Student: The target is a methylamine utilization protein from Gammaproteobacteria, possibly just one domain of it.

Target sequence: MLSKKSVVAGLVMMFVLTNASAADHTIMQNSKSFKLAGSQIEEMTIKAGDTIHFKNEDPFFHNIFSLSDLKTFDLGSYPAGESKAVVFDAAGEVEVECAIHPQMYLLLTVE

Starting nanobody, numbered sequentially along the chain: QVQLQESGGGLVQAGGSLRLSCAASGRTSGIRVMGWFRQAPGKEREFVAAVNWRISQTYYADSVKGRFTISRDNAKNTVFLQMNSLKPEDTAVYYCAGSVGTYRRFNPENIDYWGKGTQVTVSS

Backbone model:
Amino acid sequence: MLSKKSVVAGLVMMFVLTNASAADHTIMQNSKSFKLAGSQIEEMTIKAGDTIHFKNEDPFFHNIFSLSDLKTFDLGSYPAGESKAVVFDAAGEVEVECAIHPQMYLLLTVE
Amino acid sequence: QVQLQESGGGLVQAGGSLRLSCAASGRTSGIRVMGWFRQAPGKEREFVAAVNWRISQTYYADSVKGRFTISRDNAKNTVFLQMNSLKPEDTAVYYCAGSVGTYRRFNPENIDYWGKGTQVTVSS
């Protein structure tokens, strides 16, 4: 009697889980403008799931808010040296402003 | 300098429709919001509708929701107000307005550019 032994070669497929890690961005509020890495900006592109930290680097209060339907928020006023963070989960465009200084404007494109 | 030119006003019977147009000319690149206000005799100028130039977002006064539609043609720097189901209380001078600010500041005190106005009269 010949016993058939089935040898199943187990292929261990190492699945590389590519986690698209959400990024953290820091935008400074300085000289009544939004700055990224020291340069004044009015537009920025980020990925869905990213967080932006808005840091007040002026000697007076700032605010951060948006009336965009995609992401509506008002995080109130905060003094020099403090930060507020916003997570942008949905792809699209969001206008971000300071309620105190109407010249401050940032258009975010979320991909 | 920016100039706003309205057209499309006139006399219409209640229940009728009119389409207003506002063409912006000049240095228009800074405009972020365009829209319409109206003023009836003896009343304050009141908000009607607006459209955000940068994002696809529109805004309406409660009194016109479902009856009026604002739209834009960015290639021509033109905003339209389609007014349906018109009522006698819609009778007013309609003013095109443009602002370099965002919608939050879209009120008469902060409007940067006004048109000359166009009369809309709705008879019963």

Where is the site?

Tutor: It spans the target's strand residues E43, E93, E95, E97, Y105 and L107, plus loops carrying E42, F65, L67 to D69, C98 to I100, P102 and Q103. All structures and binding changes here are computed by a model, not measured.

Student: What happens with the binder mutations R to A at position 32 and Q to Y at position 57?

Tutor: Predicted affinity is much lower, with no reliable pose. Originally, R32 in CDR1 forms a salt bridge with the target's E42 and rests on Y105, while Q57 in CDR2 hydrogen-bonds to the L67 to D69 loop. Either substitution could be responsible.

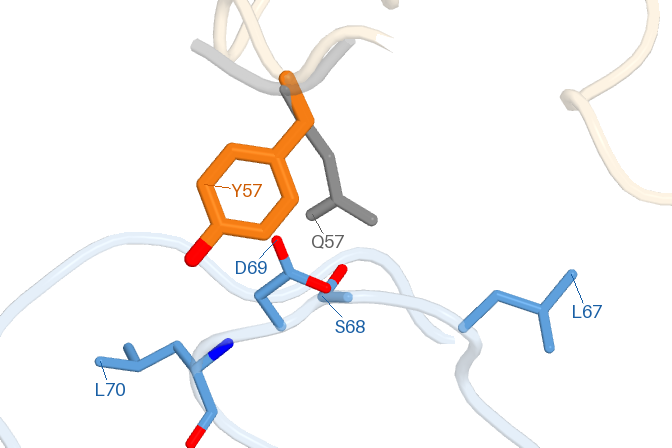
Q to Y at position 57, overlaid near the target's L67 to L70, with the old side chain gray, the new orange and the target blue. These views use one predicted model apiece and draw its polar contacts as dashes; some don't hold up in repeat predictions, and the text doesn't count them.

Student: And R to Y at position 54 with Q to Y at position 57?

Tutor: The calculation strongly disfavors them and cannot place the binder confidently. Tyrosine lacks the charge for R54's salt bridge from CDR2 to the target's E43, but Q57 changes too, so the cause is unresolved.

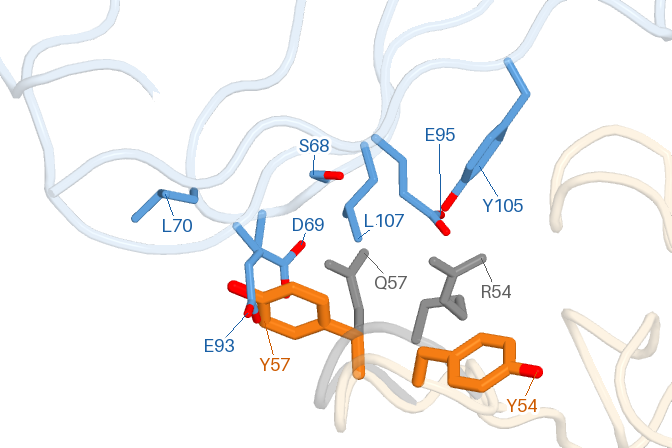
R to Y at position 54 and Q to Y at position 57, overlaid near the target's D69, E95 and Y105.

Student: In CDR3, S to G at position 99 and G to F at position 101?

Tutor: These are predicted to improve binding and enter the baseline. Position 99 makes no lasting contact either way, while F101 newly lies against the target's P102, and I55 loses touch with its S68. Aromatic rings suit proline, a plausible explanation, though neither mutation is isolated.

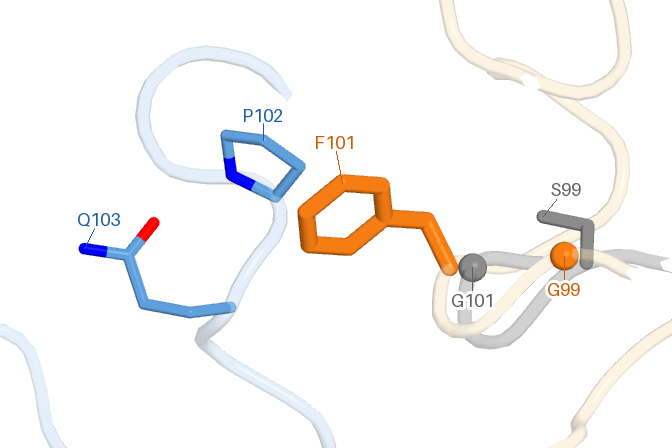
S to G at position 99 and G to F at position 101, with the target's P102 and Q103.

Student: What about R to L at position 32 and I to L at position 55?

Tutor: A large predicted loss, without a dependable pose. Leucine cannot replace R32's salt bridge, and it reshapes the CDR2 side chain that sits against the target's E93 and E95.

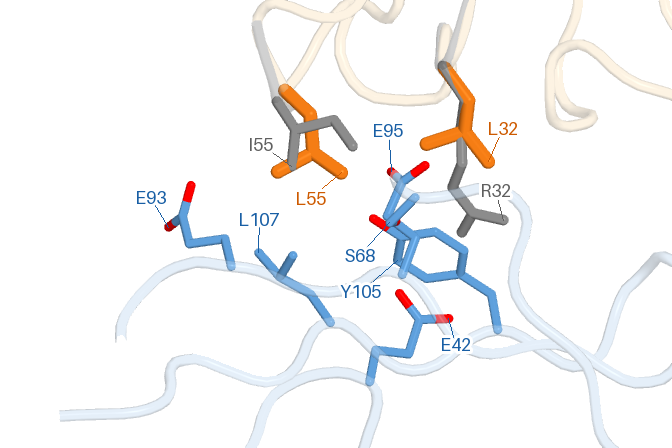
R to L at position 32 and I to L at position 55, overlaid near the target's E42, E93 and E95.

Student: Q to P at position 57 and R to E at position 105?

Tutor: They are expected to reduce affinity sharply, and the pose is uncertain. The binder's R105, in CDR3, hydrogen-bonds to the target's A99 backbone and touches P102. Glutamate brings negative charge to an acidic site, and proline cannot supply Q57's hydrogen bonds.

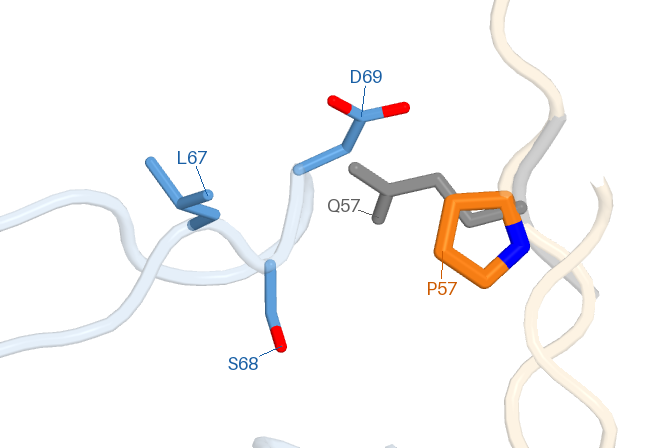
Q to P at position 57, overlaid near the target's L67, S68 and D69.

Student: How does N to D at position 52 fare alone?

Tutor: Predicted affinity is far lower, and no convincing complex emerges. N52 in CDR2 hydrogen-bonds to the target's E95. Aspartate is similar in size, but probably replaces that bond with charge repulsion.

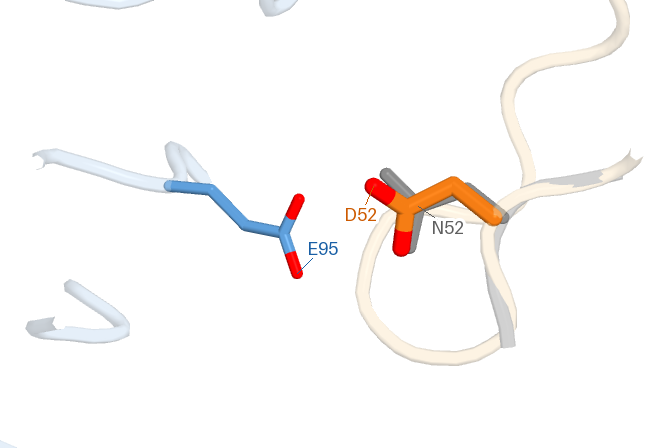
N to D at position 52, overlaid near the target's E95.

Student: T to D at position 102 with R to W at position 104?

Tutor: This CDR3 pair is predicted to impair binding severely, leaving no trustworthy pose. T102 hydrogen-bonds to the target's E97 and touches Y105, while R104 contacts F65 and A99. Aspartate may repel E97, or tryptophan may be too bulky.

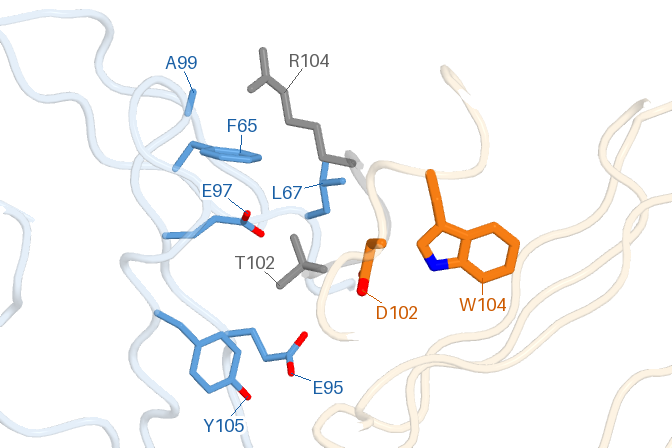
T to D at position 102 and R to W at position 104, overlaid near the target's F65, E97 and A99.

Student: V to D at position 100 and R to G at position 104?

Tutor: Both together give a large predicted loss and an unsettled pose. V100 has no regular target contact, though aspartate might disturb CDR3. Glycine removes the side chain that meets the target's F65.

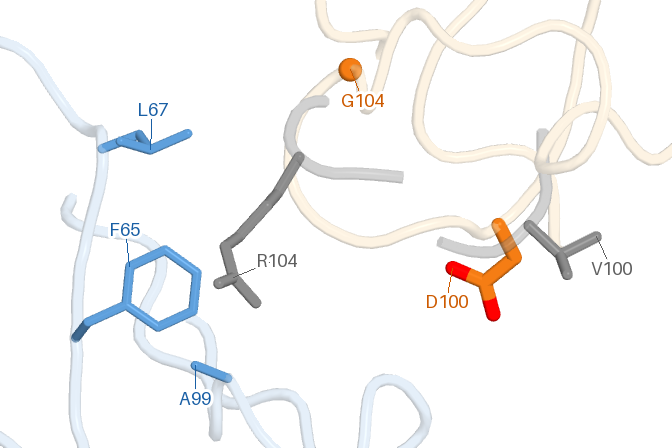
V to D at position 100 and R to G at position 104, overlaid near the target's F65 and A99.

Student: N to S at position 52 and R to A at position 104?

Tutor: The calculation favors this design, which becomes the baseline. S52 retains the hydrogen bond to the target's E95. A104 still touches F65 but gives up A99, and Q57 loses its bond to L67's backbone. Arginine is evidently dispensable at 104, although the contacts don't explain the gain.

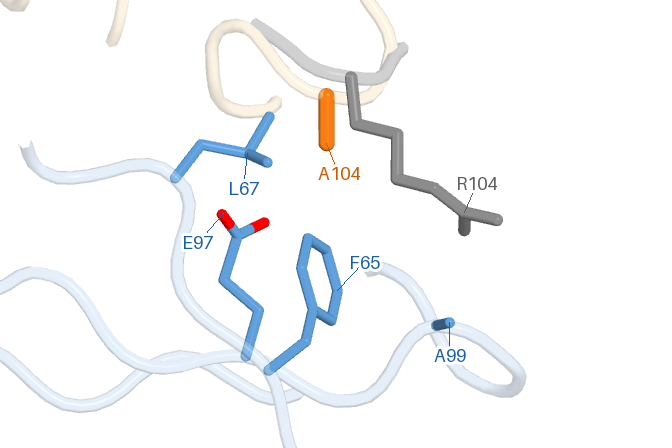
R to A at position 104, with the target's F65, L67, E97 and A99.

Student: N to T at position 107?

Tutor: Predicted affinity is essentially unchanged, so the baseline stays. Neither residue at this CDR3 position consistently reaches the target.

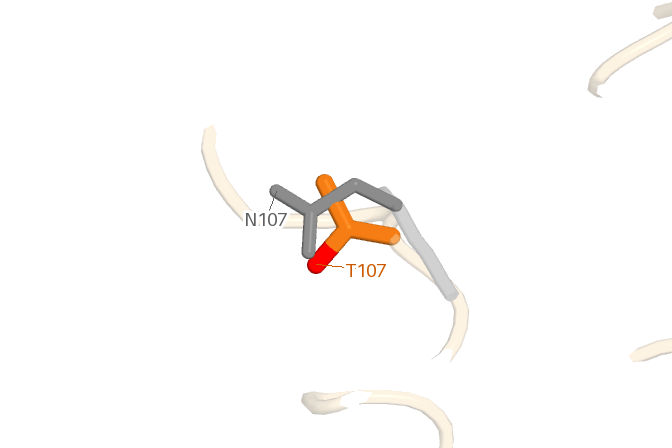
N to T at position 107, with no target residue close enough to draw.

Student: R to G at position 32 and I to V at position 55?

Tutor: They are strongly disfavored by the calculation. G32 loses the target's E42 and Y105, and R54 trades its E43 salt bridge for contact with Y105. V55 keeps E93 and E95 and adds L107, so the lost charge pairs seem the likelier cause.

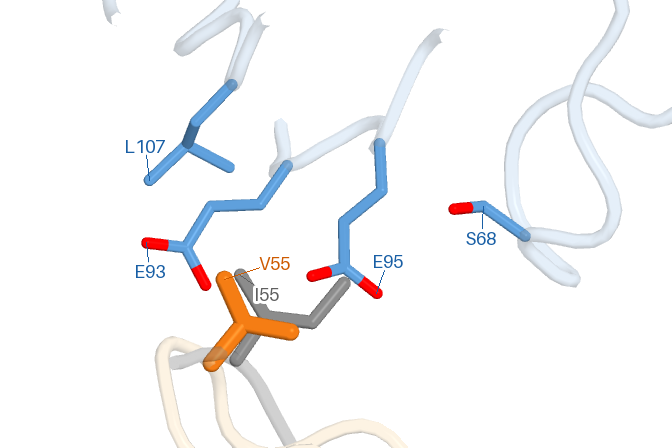
I to V at position 55, with the target's S68, E93, E95 and L107.

Student: F to L at position 101 and R to T at position 105?

Tutor: Binding is predicted to suffer greatly. Like F101 in the baseline, L101 touches the target's P102 and Q103. T105 keeps P102 but loses the bond to A99's backbone, while the binder's Y59 gains L67. The missing ring or the missing arginine could explain it.

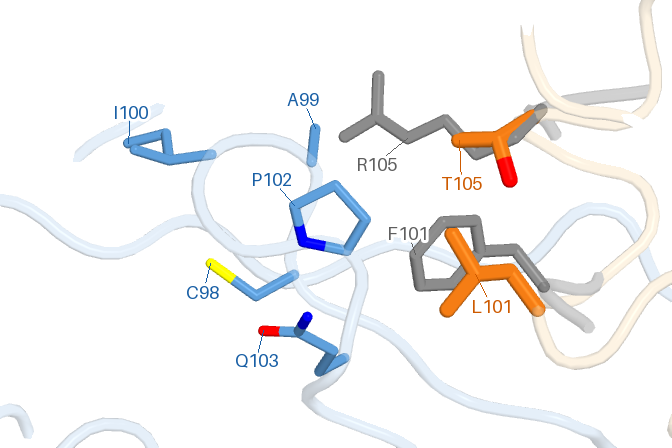
F to L at position 101 and R to T at position 105, with the target's A99, P102 and Q103.

Student: Y to S at position 103?

Tutor: Predicted affinity is lower. Y103 in CDR3 leans on the target's L67, whereas serine hydrogen-bonds with E97 and P102. The binder's R105 swaps its A99 bond for an E97 salt bridge, A104 leaves F65, and R32 leaves the target's Y105. Despite the new contacts, this suggests tyrosine holds the loop in a better arrangement.

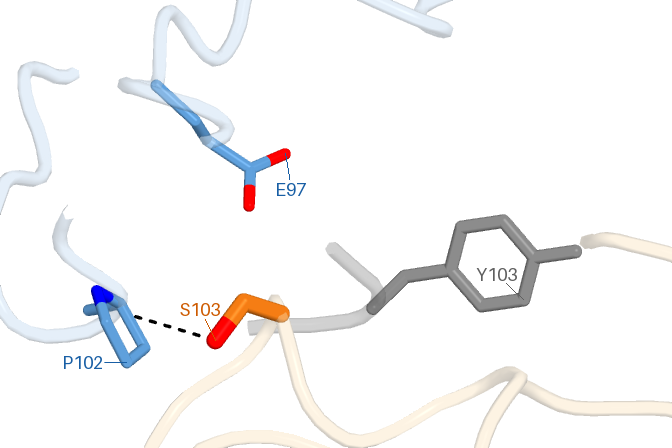
Y to S at position 103, with the old binder overlaid on the new pose near the target's E97 and P102.

Student: R to S at position 32 by itself?

Tutor: That is a large predicted loss. Serine holds neither E42 nor Y105 on the target, and R54's new contact with Y105 doesn't compensate. This isolates R32, whose length and charge both plausibly matter.

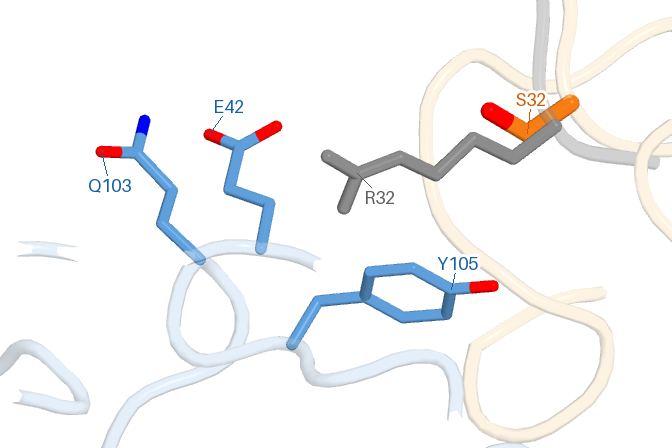
R to S at position 32, with the target's E42, Q103 and Y105.

Student: I to K at position 55 and Q to R at position 57?

Tutor: These are expected to reduce affinity greatly, with no credible pose. Positive charges might seem suited to the target's E93, E95 and D69, but longer side chains may disrupt I55's packing or Q57's hydrogen bonds.

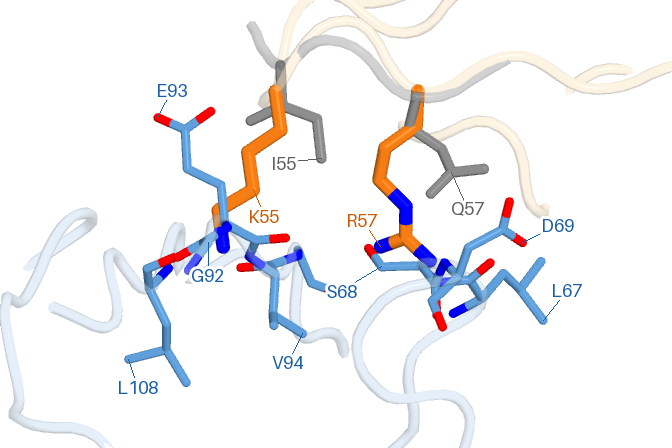
I to K at position 55 and Q to R at position 57, overlaid near the target's D69, E93 and E95.

Student: S to G at position 56?

Tutor: It is expected to enhance affinity and joins the baseline. S56 only grazes the target's E93, and glycine makes no persistent contact, but Q57 regains its bond to L67's backbone. Glycine may let CDR2 bend more comfortably.

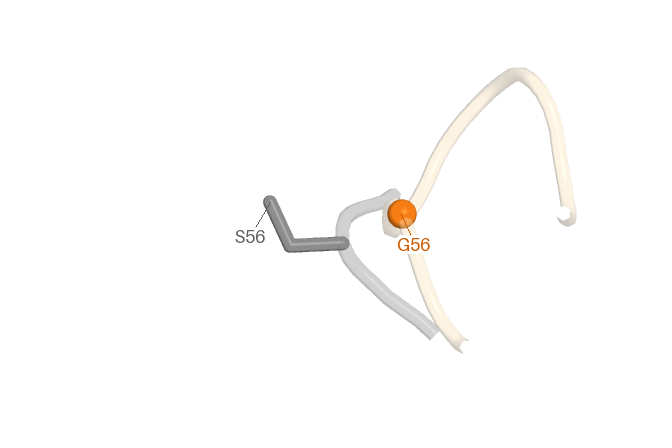
S to G at position 56, with no target residue close enough to draw.

Student: Which design is best overall?

Tutor: The one carrying S52, G56, G99, F101 and A104. Its modelled interface is confident, and its predicted affinity is far higher than at the start.

Final sequence: QVQLQESGGGLVQAGGSLRLSCAASGRTSGIRVMGWFRQAPGKEREFVAAVSWRIGQTYYADSVKGRFTISRDNAKNTVFLQMNSLKPEDTAVYYCAGGVFTYARFNPENIDYWGKGTQVTVSS

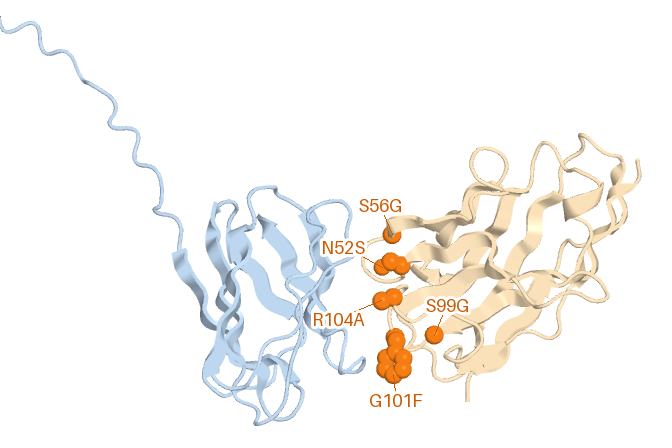
The final complex, with the target pale blue, the binder pale orange and the changed side chains as orange spheres.

Student: So what does this target want?

Tutor: The predictions favor arginine at binder position 32 for the target's E42, a neutral hydrogen-bond donor at 52 for E95, glycine at 56 and tyrosine at 103. From paired mutations, with less certainty, they favor R54 for E43, I55 against E93 and E95, Q57 for the D69 loop, T102 for E97 and R105 for A99's backbone. They also support G99, an aromatic ring at 101 against P102, and alanine at 104 beside F65.

Avoid shrinking R32 or Y103, or placing acids near the target's glutamates. Added positive charge is no guarantee of a predicted gain either, since each side chain must also fit.